The target is the Staphylococcus protein VraC, with the sequence: MQYYLKDGEERRTVTFQESDVQKYCLLFNIEFNGHVPTLMCAKLWPEFEIYKSFVKETLILKETYIKEINKLVTNEEYSAILRKISEKIIKNIVKYRYSLEINKNNYKCIYIEQEFIEVKR

The starting minibinder has the sequence: NPFLKLQKRMKELIEEKIQRVLEREGLGGKYEVKVKVEVEDPGPGEYRIKVDITPDPRIPEKVIAKILDVQKDVVALLN

Computed backbone of the complex, before any changes:
Amino acid sequence: MQYYLKDGEERRTVTFQESDVQKYCLLFNIEFNGHVPTLMCAKLWPEFEIYKSFVKETLILKETYIKEINKLVTNEEYSAILRKISEKIIKNIVKYRYSLEINKNNYKCIYIEQEFIEVKR
Amino acid sequence: NPFLKLQKRMKELIEEKIQRVLEREGLGGKYEVKVKVEVEDPGPGEYRIKVDITPDPRIPEKVIAKILDVQKDVVALLN
């Protein structure tokens, strides 16, 4: 088993527009209450250049872990940090783990980890 | 069980997007693609979501790649 960690970290300022959150809530039959649904935070991943360069082709998302520490409010600015955590190779399978942290000032709000697998030929 | 509703909705969205792929490729109604979604609650304020998409191996490789790509779209919608 091999471990590979890159110094891959990308920081972005993000805002969840109220209209986008309302649309998300309608899609999933969730009542809008001025807060951002925790699962909606994973919609940020495609905005990151690290993610765009990573997710080409046969990558399979297997698992998403989410921890809500503080609620997010619509139309507020947050700091989002995407990191590559690990890459493990087992035979012809590569397992990647990435994290997304969402913070406001010094308050931690949302933590997401996603595990992807890639089957090498 | 609140996680059963989330599991069902995610599964439906994934299945819907897969059917659109199959229809665009002229394979509508010809092959089965199995979709399994499990949502676990390991603790307060925590969610663990597992998705498994298993296309019929007789589906052409180019189409299988598009089917598996649906996971990224659904993650963007759900997460």
């Amino acid at each position: 088993m091999q471990y590979y960690l890159k110094d891959g970290e990308e920081r972005r300022t993000v805002t969840f527009q109220e209209s986008d959150v309302q649309k998300y809530c309608l899609l999933f039959n969730i009542e809008f209450n001025g807060h951002v649904p925790t699962l909606m935070c994973a919609k940020l991943w495609p905005e990151f250049e690290i993610y765009k360069s990573f997710v080409k082709e046969t990558l399979i998302l297997k698992e998403t872990y989410i921890k809500e520490i503080n609620k997010l409010v619509t139309n507020e600015e947050y700091s989002a940090i995407l990191r590559k955590i690990s890459e493990k190779i087992i035979k012809n399978i590569v397992k990647y783990r990435y994290s997304l942290e969402i913070n406001k000032n010094n308050y931690k709000c949302i933590y997401i980890e996603q595990e992807f697998i890639e089957v090498k030929r | 069980n609140p996680f059963l509703k989330l599991q069902k909705r995610m599964k439906e969205l994934i299945e819907e997007k897969i059917q659109r792929v199959l229809e665009r490729e002229g394979l509508g109604g010809k092959y089965e693609v199995k979709v399994k979604v499990e949502v676990e609650d390991p603790g307060p304020g925590e969610y663990r979501i597992k998705v498994d998409i298993t296309p019929d191996p007789r589906i052409p490789e180019k189409v299988i790649a598009k089917i598996l790509d649906v996971q990224k779209d659904v993650v963007a919608l759900l997460n």

All structures and binding outcomes here are computed predictions, not measurements.

## Variant 1: p.Glu46Tyr + p.Ile49Trp

Under p.Glu46Tyr + p.Ile49Trp, the predicted interface becomes far weaker than that of the parent, the best design so far (here the starting one). In the parent's second strand, Glu46 hydrogen-bonds to target Tyr65, while Ile49 rests against target Leu39 and pairs backbones with target Thr64. The variant cannot be placed reliably on the target. Tryptophan may be too bulky here, but neither mutation is tested alone.

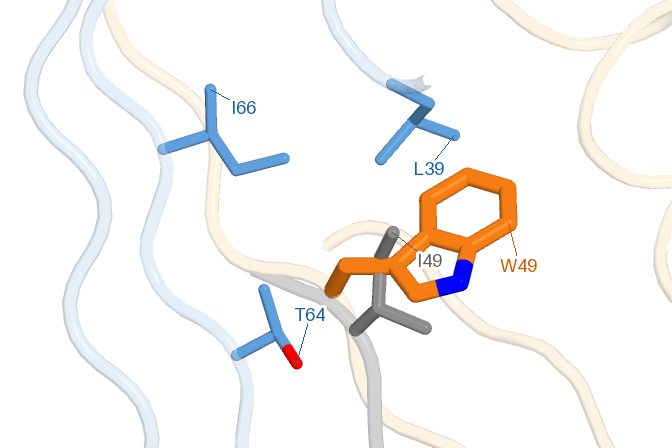
The p.Ile49Trp site with target Leu39, Thr64 and Ile66, showing the old side chain in gray, the new one in orange and target residues in blue. In every panel, a dashed line is a polar contact in that particular model; the text goes by what most predictions agree on, which may be fewer bonds.

## Variant 2: p.Ala76Met

In a word, the prediction for p.Ala76Met is better, and by a wide margin. Ala76, in the binder's second helix, only grazes target Lys43, whereas methionine reaches target Trp45, Leu61 and Phe116. Its long, flexible side chain probably fills a hydrophobic pocket that alanine leaves empty. This variant becomes the parent.

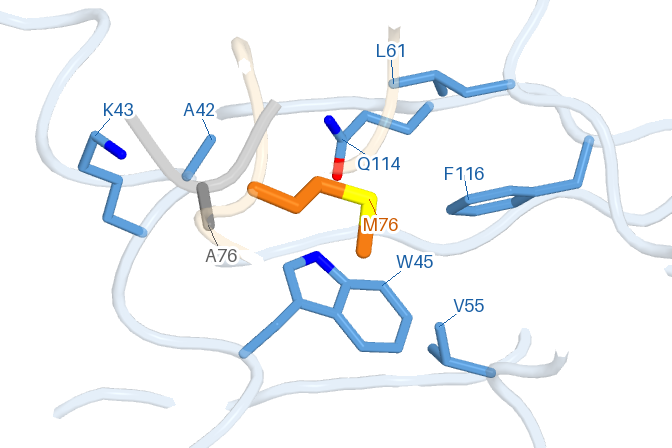
The p.Ala76Met site with target Lys43, Trp45, Leu61 and Phe116.

## Variant 3: p.Leu68His + p.Asp69Met

With p.Leu68His + p.Asp69Met, the computed verdict for binding is impairment. In the second helix, His68 keeps leucine's contact with target Ile60, and Met69 settles against target Glu57, which aspartate only skims. These contacts do not explain the decline, and the parent stays.

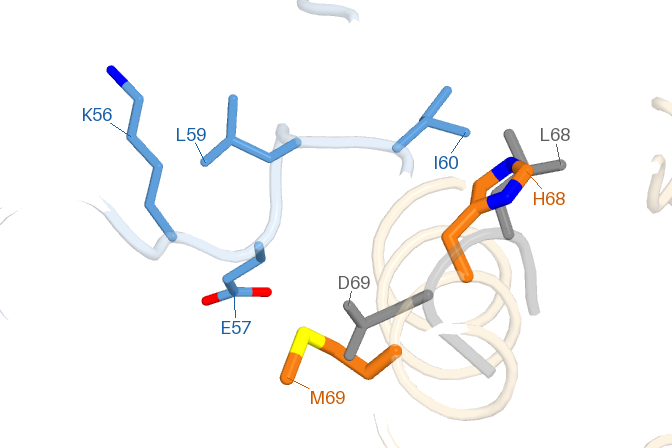
The p.Leu68His + p.Asp69Met sites with target Lys56, Glu57, Leu59 and Ile60.

## Variant 4: p.Val74Ala

If p.Val74Ala is introduced into the binder, binding is expected to weaken. Val74 has only marginal contact with target Phe28 and Lys43, and alanine still brushes Phe28. So small a change at the interface suggests that valine may instead support the binder's own fold. Valine is retained.

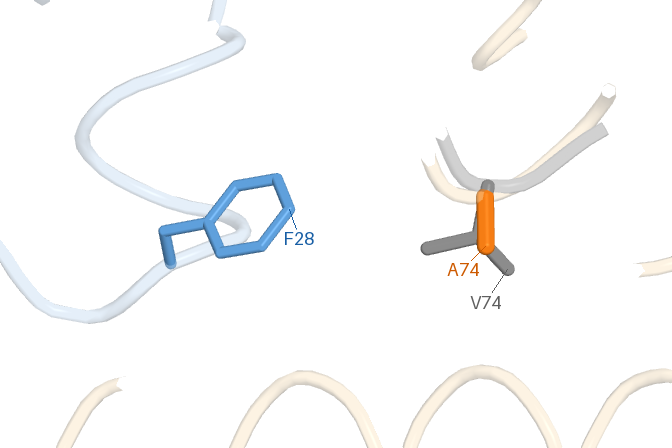
The p.Val74Ala site with target Phe28.

## Variant 5: p.Met10Leu + p.Gln71Val

The predicted affinity with p.Met10Leu + p.Gln71Val trails far behind the parent's. In the first helix, Leu10 sits more closely against target Phe28 than methionine does. In the second, Val71 loses glutamine's contact with target Leu61. Either that loss or altered packing around position 10 could be responsible, and the pair is dropped.

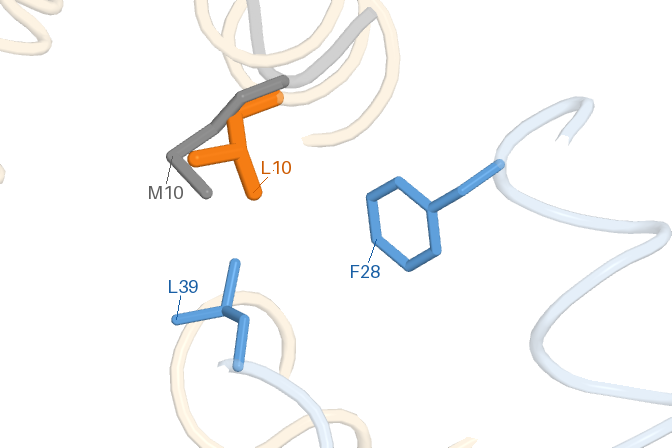
The p.Met10Leu site with target Phe28 and Leu39.

## Variant 6: p.Arg9Glu + p.Asp69Asn

If p.Arg9Glu + p.Asp69Asn goes ahead, the parent remains by far the better predicted binder. Arg9, in the first helix, lies against target Phe28 and hydrogen-bonds to the backbone of target Leu27. Glutamate, shorter and unable to donate that bond, hardly reaches this patch. Binder position 69 stays peripheral, so losing arginine is the likelier cause.

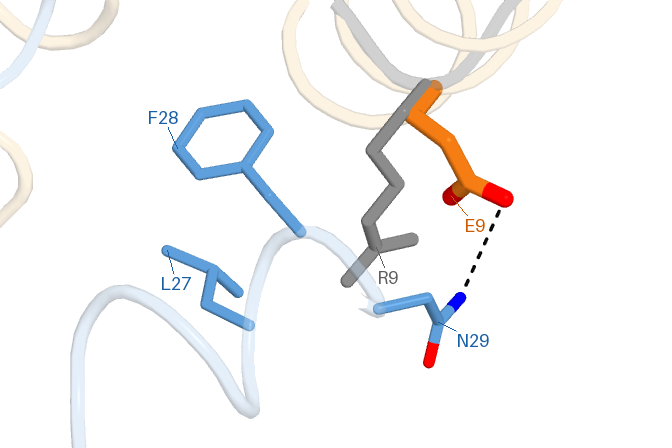
The p.Arg9Glu site with target Leu27, Phe28 and Asn29.

## Variant 7: p.Ile49Gln + p.Lys72Val

Under p.Ile49Gln + p.Lys72Val, the modelled interface becomes much weaker. Binder Gln49 keeps the backbone bond to target Thr64 but loses isoleucine's nonpolar contact with target Leu39. The parent's Lys72, in the second helix, touches target Val55, Leu61 and Phe116 and hydrogen-bonds to the target backbone at Lys56 and Leu59. The short valine makes only glancing contacts. Both losses plausibly matter, and neither mutation is kept.

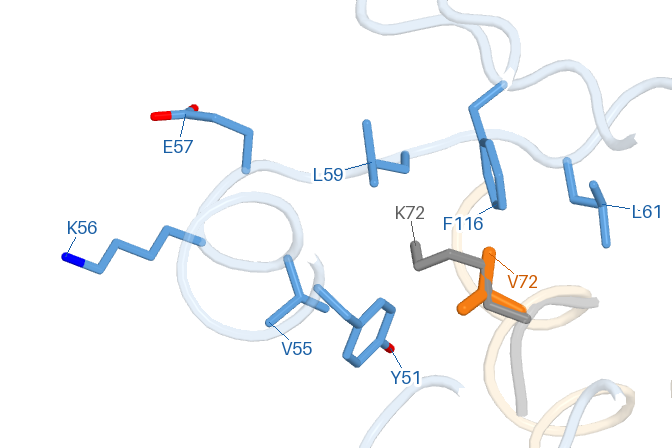
The p.Lys72Val site with target Val55, Lys56, Leu59, Leu61 and Phe116.

## Variant 8: p.Arg9Glu + p.Asp69Gly

The one-word prediction for p.Arg9Glu + p.Asp69Gly is worse. Arginine's contacts with target Leu27 and Phe28 disappear again, and binder Gly69 scarcely meets the target. This time binder Glu9 and Lys5 hydrogen-bond to target Asn29, which may explain why the penalty is milder than in variant 6. The parent is unchanged.

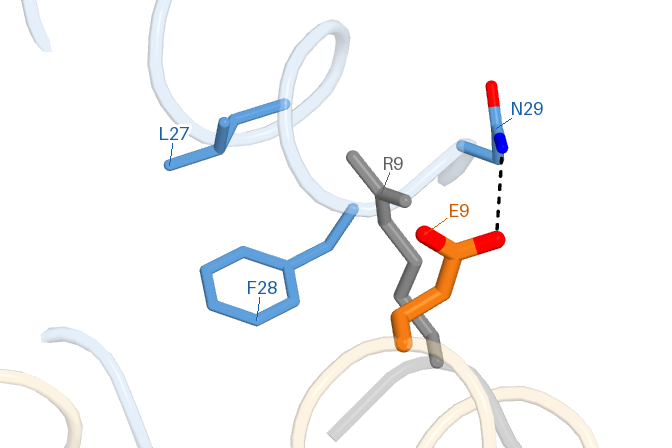
The p.Arg9Glu site with target Leu27, Phe28 and Asn29.

## Variant 9: p.Leu68His + p.Gln71Val

With p.Leu68His + p.Gln71Val, the computed verdict for binding is improvement. Binder His68 and Val71 contact target Ile60 and Leu61 respectively, as their predecessors do. Elsewhere, target Lys43 gains a hydrogen bond with the backbone of binder Val74 and a contact with binder Leu78, hinting at a subtly reseated helix. Each mutation has already appeared in a losing pair, so its value may depend on its partner. This variant becomes the parent.

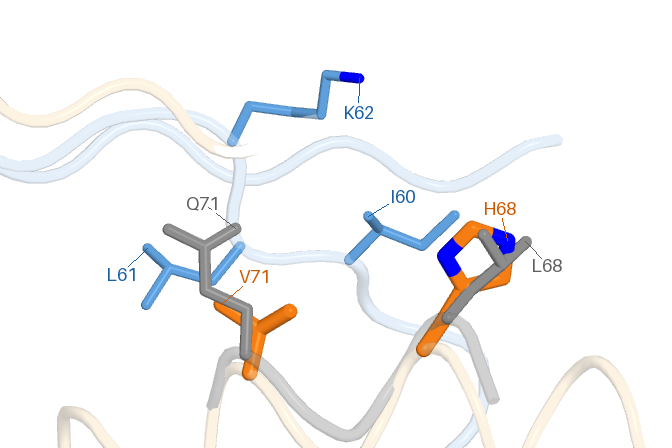
The p.Leu68His + p.Gln71Val sites with target Ile60, Leu61 and Lys62.

## Variant 10: p.Met76Phe + p.Leu78Lys

If p.Met76Phe + p.Leu78Lys is introduced, binding is predicted to weaken. Phenylalanine keeps methionine's partners and adds target Ala42, Pro46, Tyr51 and Gln114. In the binder's terminal loop, however, Lys78 loses leucine's contact with target Lys43, perhaps through charge repulsion. The backbone bonds from binder Val74 and Leu77 to that lysine also vanish. The pair is discarded.

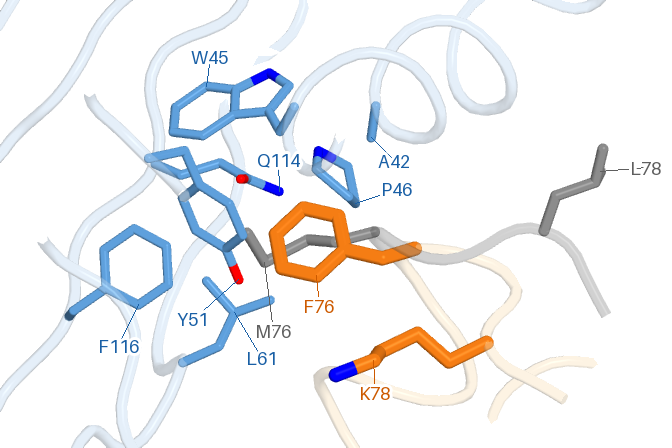
The p.Met76Phe + p.Leu78Lys sites with target Trp45, Pro46, Tyr51, Leu61 and Phe116.

## Variant 11: p.Asp52Gln

The modelled affinity with p.Asp52Gln trails that of the parent. Asp52, in the binder's second strand, forms a salt bridge with target Lys62, while neutral glutamine finds no lasting partner. The charge pair appears to matter, and aspartate stays.

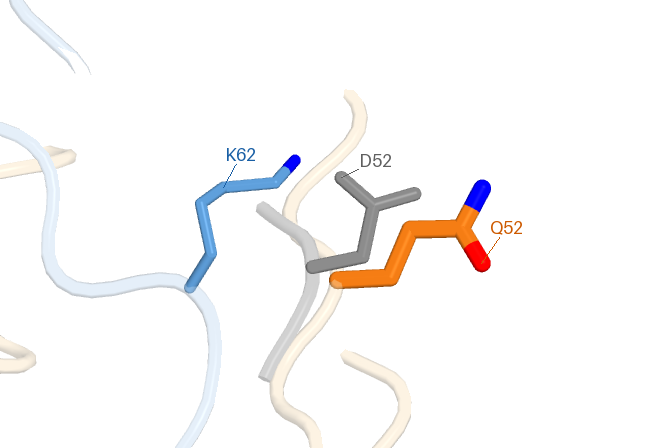
The p.Asp52Gln site with target Lys62.

## Variant 12: p.Lys72Leu

If p.Lys72Leu goes ahead, the parent is roughly matched in predicted binding. The binder gives up lysine's contact with target Val55 and its hydrogen bonds to the target backbone at Lys56 and Leu59. Leucine instead nestles against target Leu61 and Phe116. Nonpolar burial seems to offset the lost bonds, but with no clear gain the parent stands.

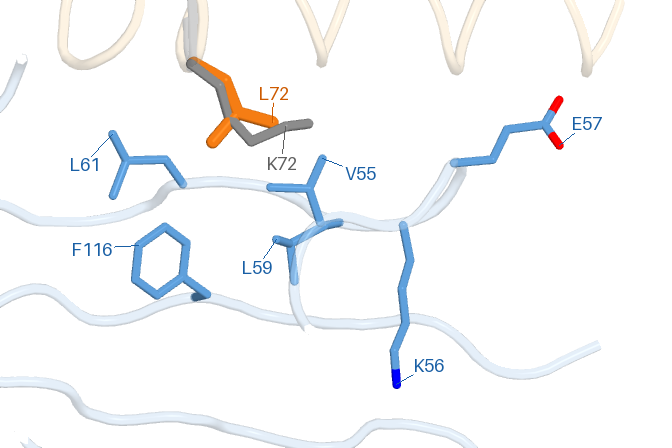
The p.Lys72Leu site with target Val55, Lys56, Leu59, Leu61 and Phe116.

## Variant 13: p.Lys50Asp

Under p.Lys50Asp, the predicted interface becomes weaker. Lys50, in the binder's second strand, lies alongside target Glu63. Aspartate puts a negative charge beside that glutamate, probably turning a favorable contact into a repulsive one. Lysine is retained.

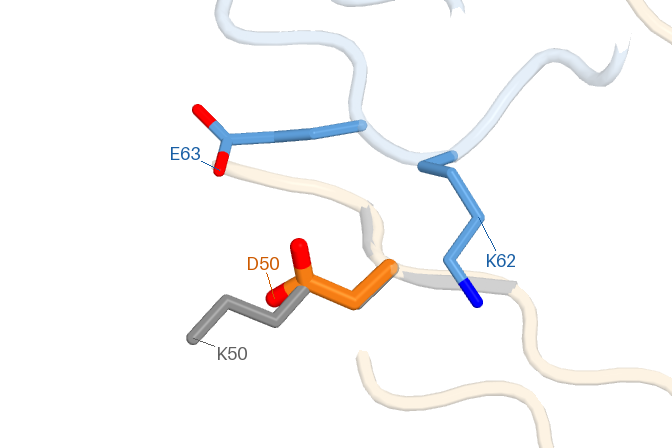
The p.Lys50Asp site with target Lys62 and Glu63.

## Variant 14: p.Asp69Met + p.Lys72Ile

Summed up in a word, the prediction for p.Asp69Met + p.Lys72Ile is better. In this parent, Asp69 sits close to the like-charged target Glu57, and methionine keeps the contact without the charge. Binder Ile72 trades lysine's hydrogen bonds for nonpolar contact spanning target Val55, Leu59 and Leu61. Reduced repulsion and added burial may both contribute. This variant becomes the parent.

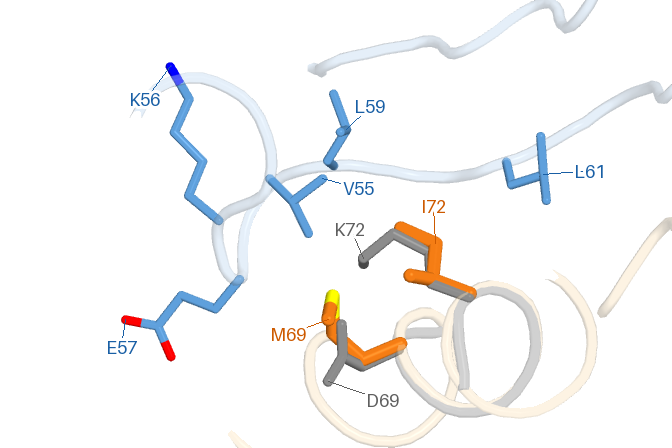
The p.Asp69Met + p.Lys72Ile sites with target Val55, Glu57, Leu59 and Leu61.

## Variant 15: p.Met76Thr

With p.Met76Thr, the computed verdict for binding is severe impairment. Threonine touches target Pro46 but loses methionine's contacts with target Trp45, Leu61 and Phe116. Like the original alanine, it seems too short to fill the pocket. Methionine stays.

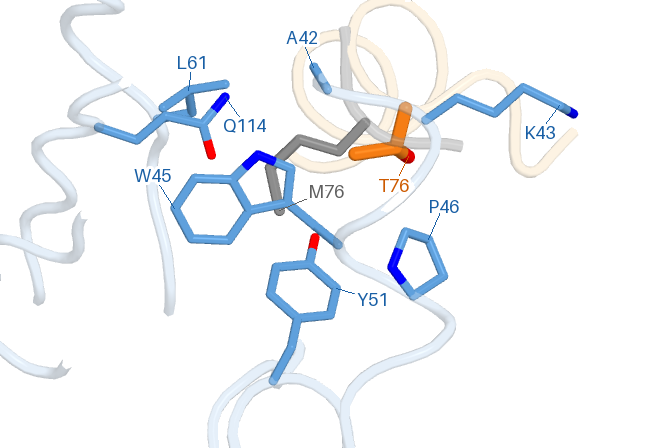
The p.Met76Thr site with target Trp45, Pro46 and Leu61.

## Variant 16: p.Met69Phe + p.Met76Phe

If p.Met69Phe + p.Met76Phe is introduced, binding is expected to stay about the same. Binder Phe69 adds target Val55 and Lys56 to the existing contact with Glu57. Binder Phe76 keeps target Trp45 and Phe116 and gains Ala42 and Tyr51, but loses Leu61. As in variant 10, the binder's backbone bonds to target Lys43 disappear, possibly cancelling the broader packing. The parent is kept.

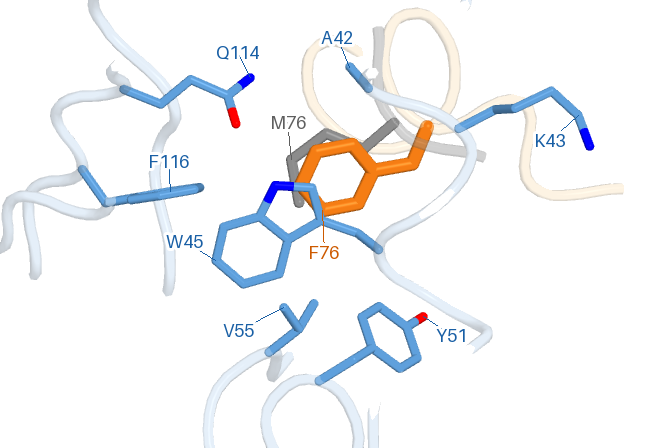
The p.Met76Phe site with target Ala42, Lys43, Trp45, Tyr51 and Phe116.

## Variant 17: p.Val51Asp + p.Ala65Ile

The predicted affinity with p.Val51Asp + p.Ala65Ile falls below the parent's. In the second strand, Asp51 preserves valine's backbone bond to target Lys62, and in the second helix, Ile65 meets target Glu57 more fully than alanine does. However, binder Glu61 loses its salt bridge with target Arg121. Placing a charge near the nonpolar target Leu61 may also be costly. Neither mutation is carried forward.

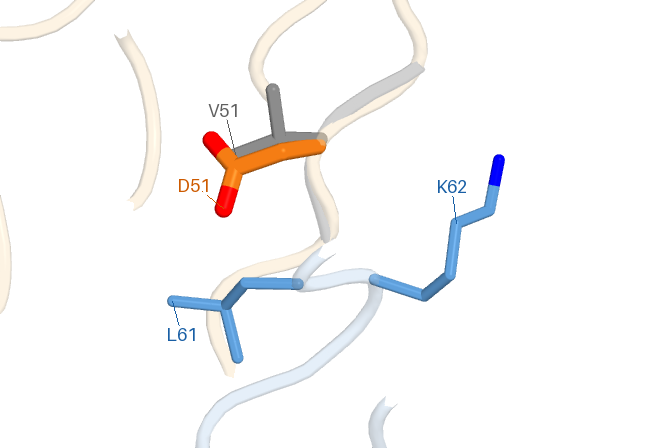
The p.Val51Asp site with target Leu61 and Lys62.

## Variant 18: p.Val75Ala + p.Met76Phe

If p.Val75Ala + p.Met76Phe goes ahead, the parent remains the better predicted binder. Its Val75 and Met76 both lean on target Leu61, and neither replacement maintains that packing. Phenylalanine still reaches target Trp45 and Phe116, but the backbone bonds to target Lys43 are lost again. Comparison with variant 16 suggests a cost for shrinking Val75, although position 69 also differs.

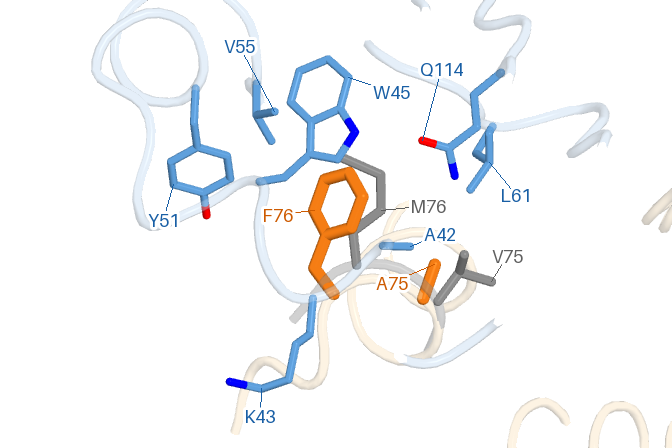
The p.Val75Ala + p.Met76Phe sites with target Ala42, Lys43, Trp45 and Leu61.

## Variant 19: p.Gly45Gln + p.Glu46Tyr

Under p.Gly45Gln + p.Glu46Tyr, the modelled interface becomes weaker. Gln45, in the loop before the binder's second strand, keeps glycine's backbone bond to target Glu68. Binder Tyr46 still touches target Lys67 but loses glutamate's hydrogen bond and packing with target Tyr65. That loss is a plausible cause, consistent with variant 1, though the loop may also need glycine's flexibility. The pair is not kept.

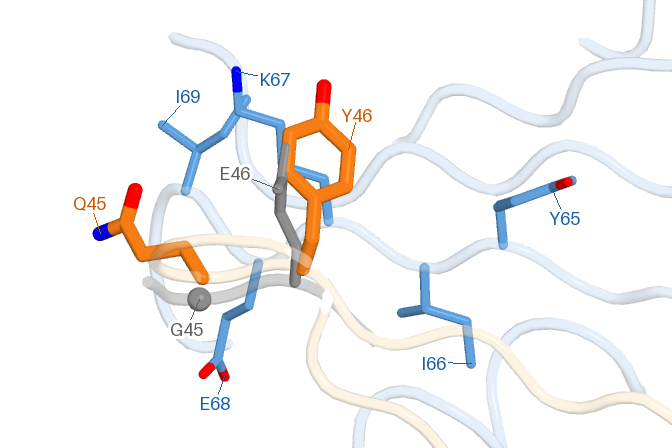
The p.Gly45Gln + p.Glu46Tyr sites with target Tyr65, Lys67 and Glu68.

## The best design and what the predictions favor

Variant 14 is the best overall, with far better predicted binding than the start. It carries p.Leu68His + p.Asp69Met + p.Gln71Val + p.Lys72Ile + p.Ala76Met, all in the second helix.

Its sequence is: NPFLKLQKRMKELIEEKIQRVLEREGLGGKYEVKVKVEVEDPGPGEYRIKVDITPDPRIPEKVIAKIHMVVIDVVMLLN

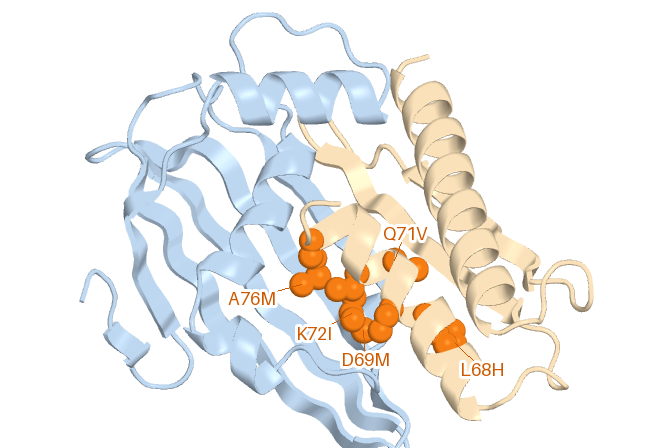
The whole final complex, with the target in pale blue, the binder in pale orange and the side chains that differ from the start as orange spheres.

The predictions favor a second helix that presents nonpolar side chains to the surface around target Leu61. The clearest case is binder Met76, which also reaches target Trp45 and Phe116. Alanine and threonine fare far worse there, and no variant with phenylalanine improves on its parent despite the broader contact. Valine is favored at binder position 74 and probably at 75. Position 72 accepts lysine or leucine about equally, while Ile72 with Met69, like His68 with Val71, is supported only as a pair.

Along the binder's second strand, the predictions favor backbone pairing with the target strand from Lys62 to Glu68, backed by complementary side chains. That means acidic Asp52 opposite target Lys62, basic Lys50 beside target Glu63, and probably Glu46 at target Tyr65 and aliphatic Ile49 at target Leu39. In the first helix, they appear to favor Arg9 against target Leu27 and Phe28.

They disfavor shortening the side chains that reach the hydrophobic surface, removing a salt bridge, and placing acidic residues beside the target's glutamates.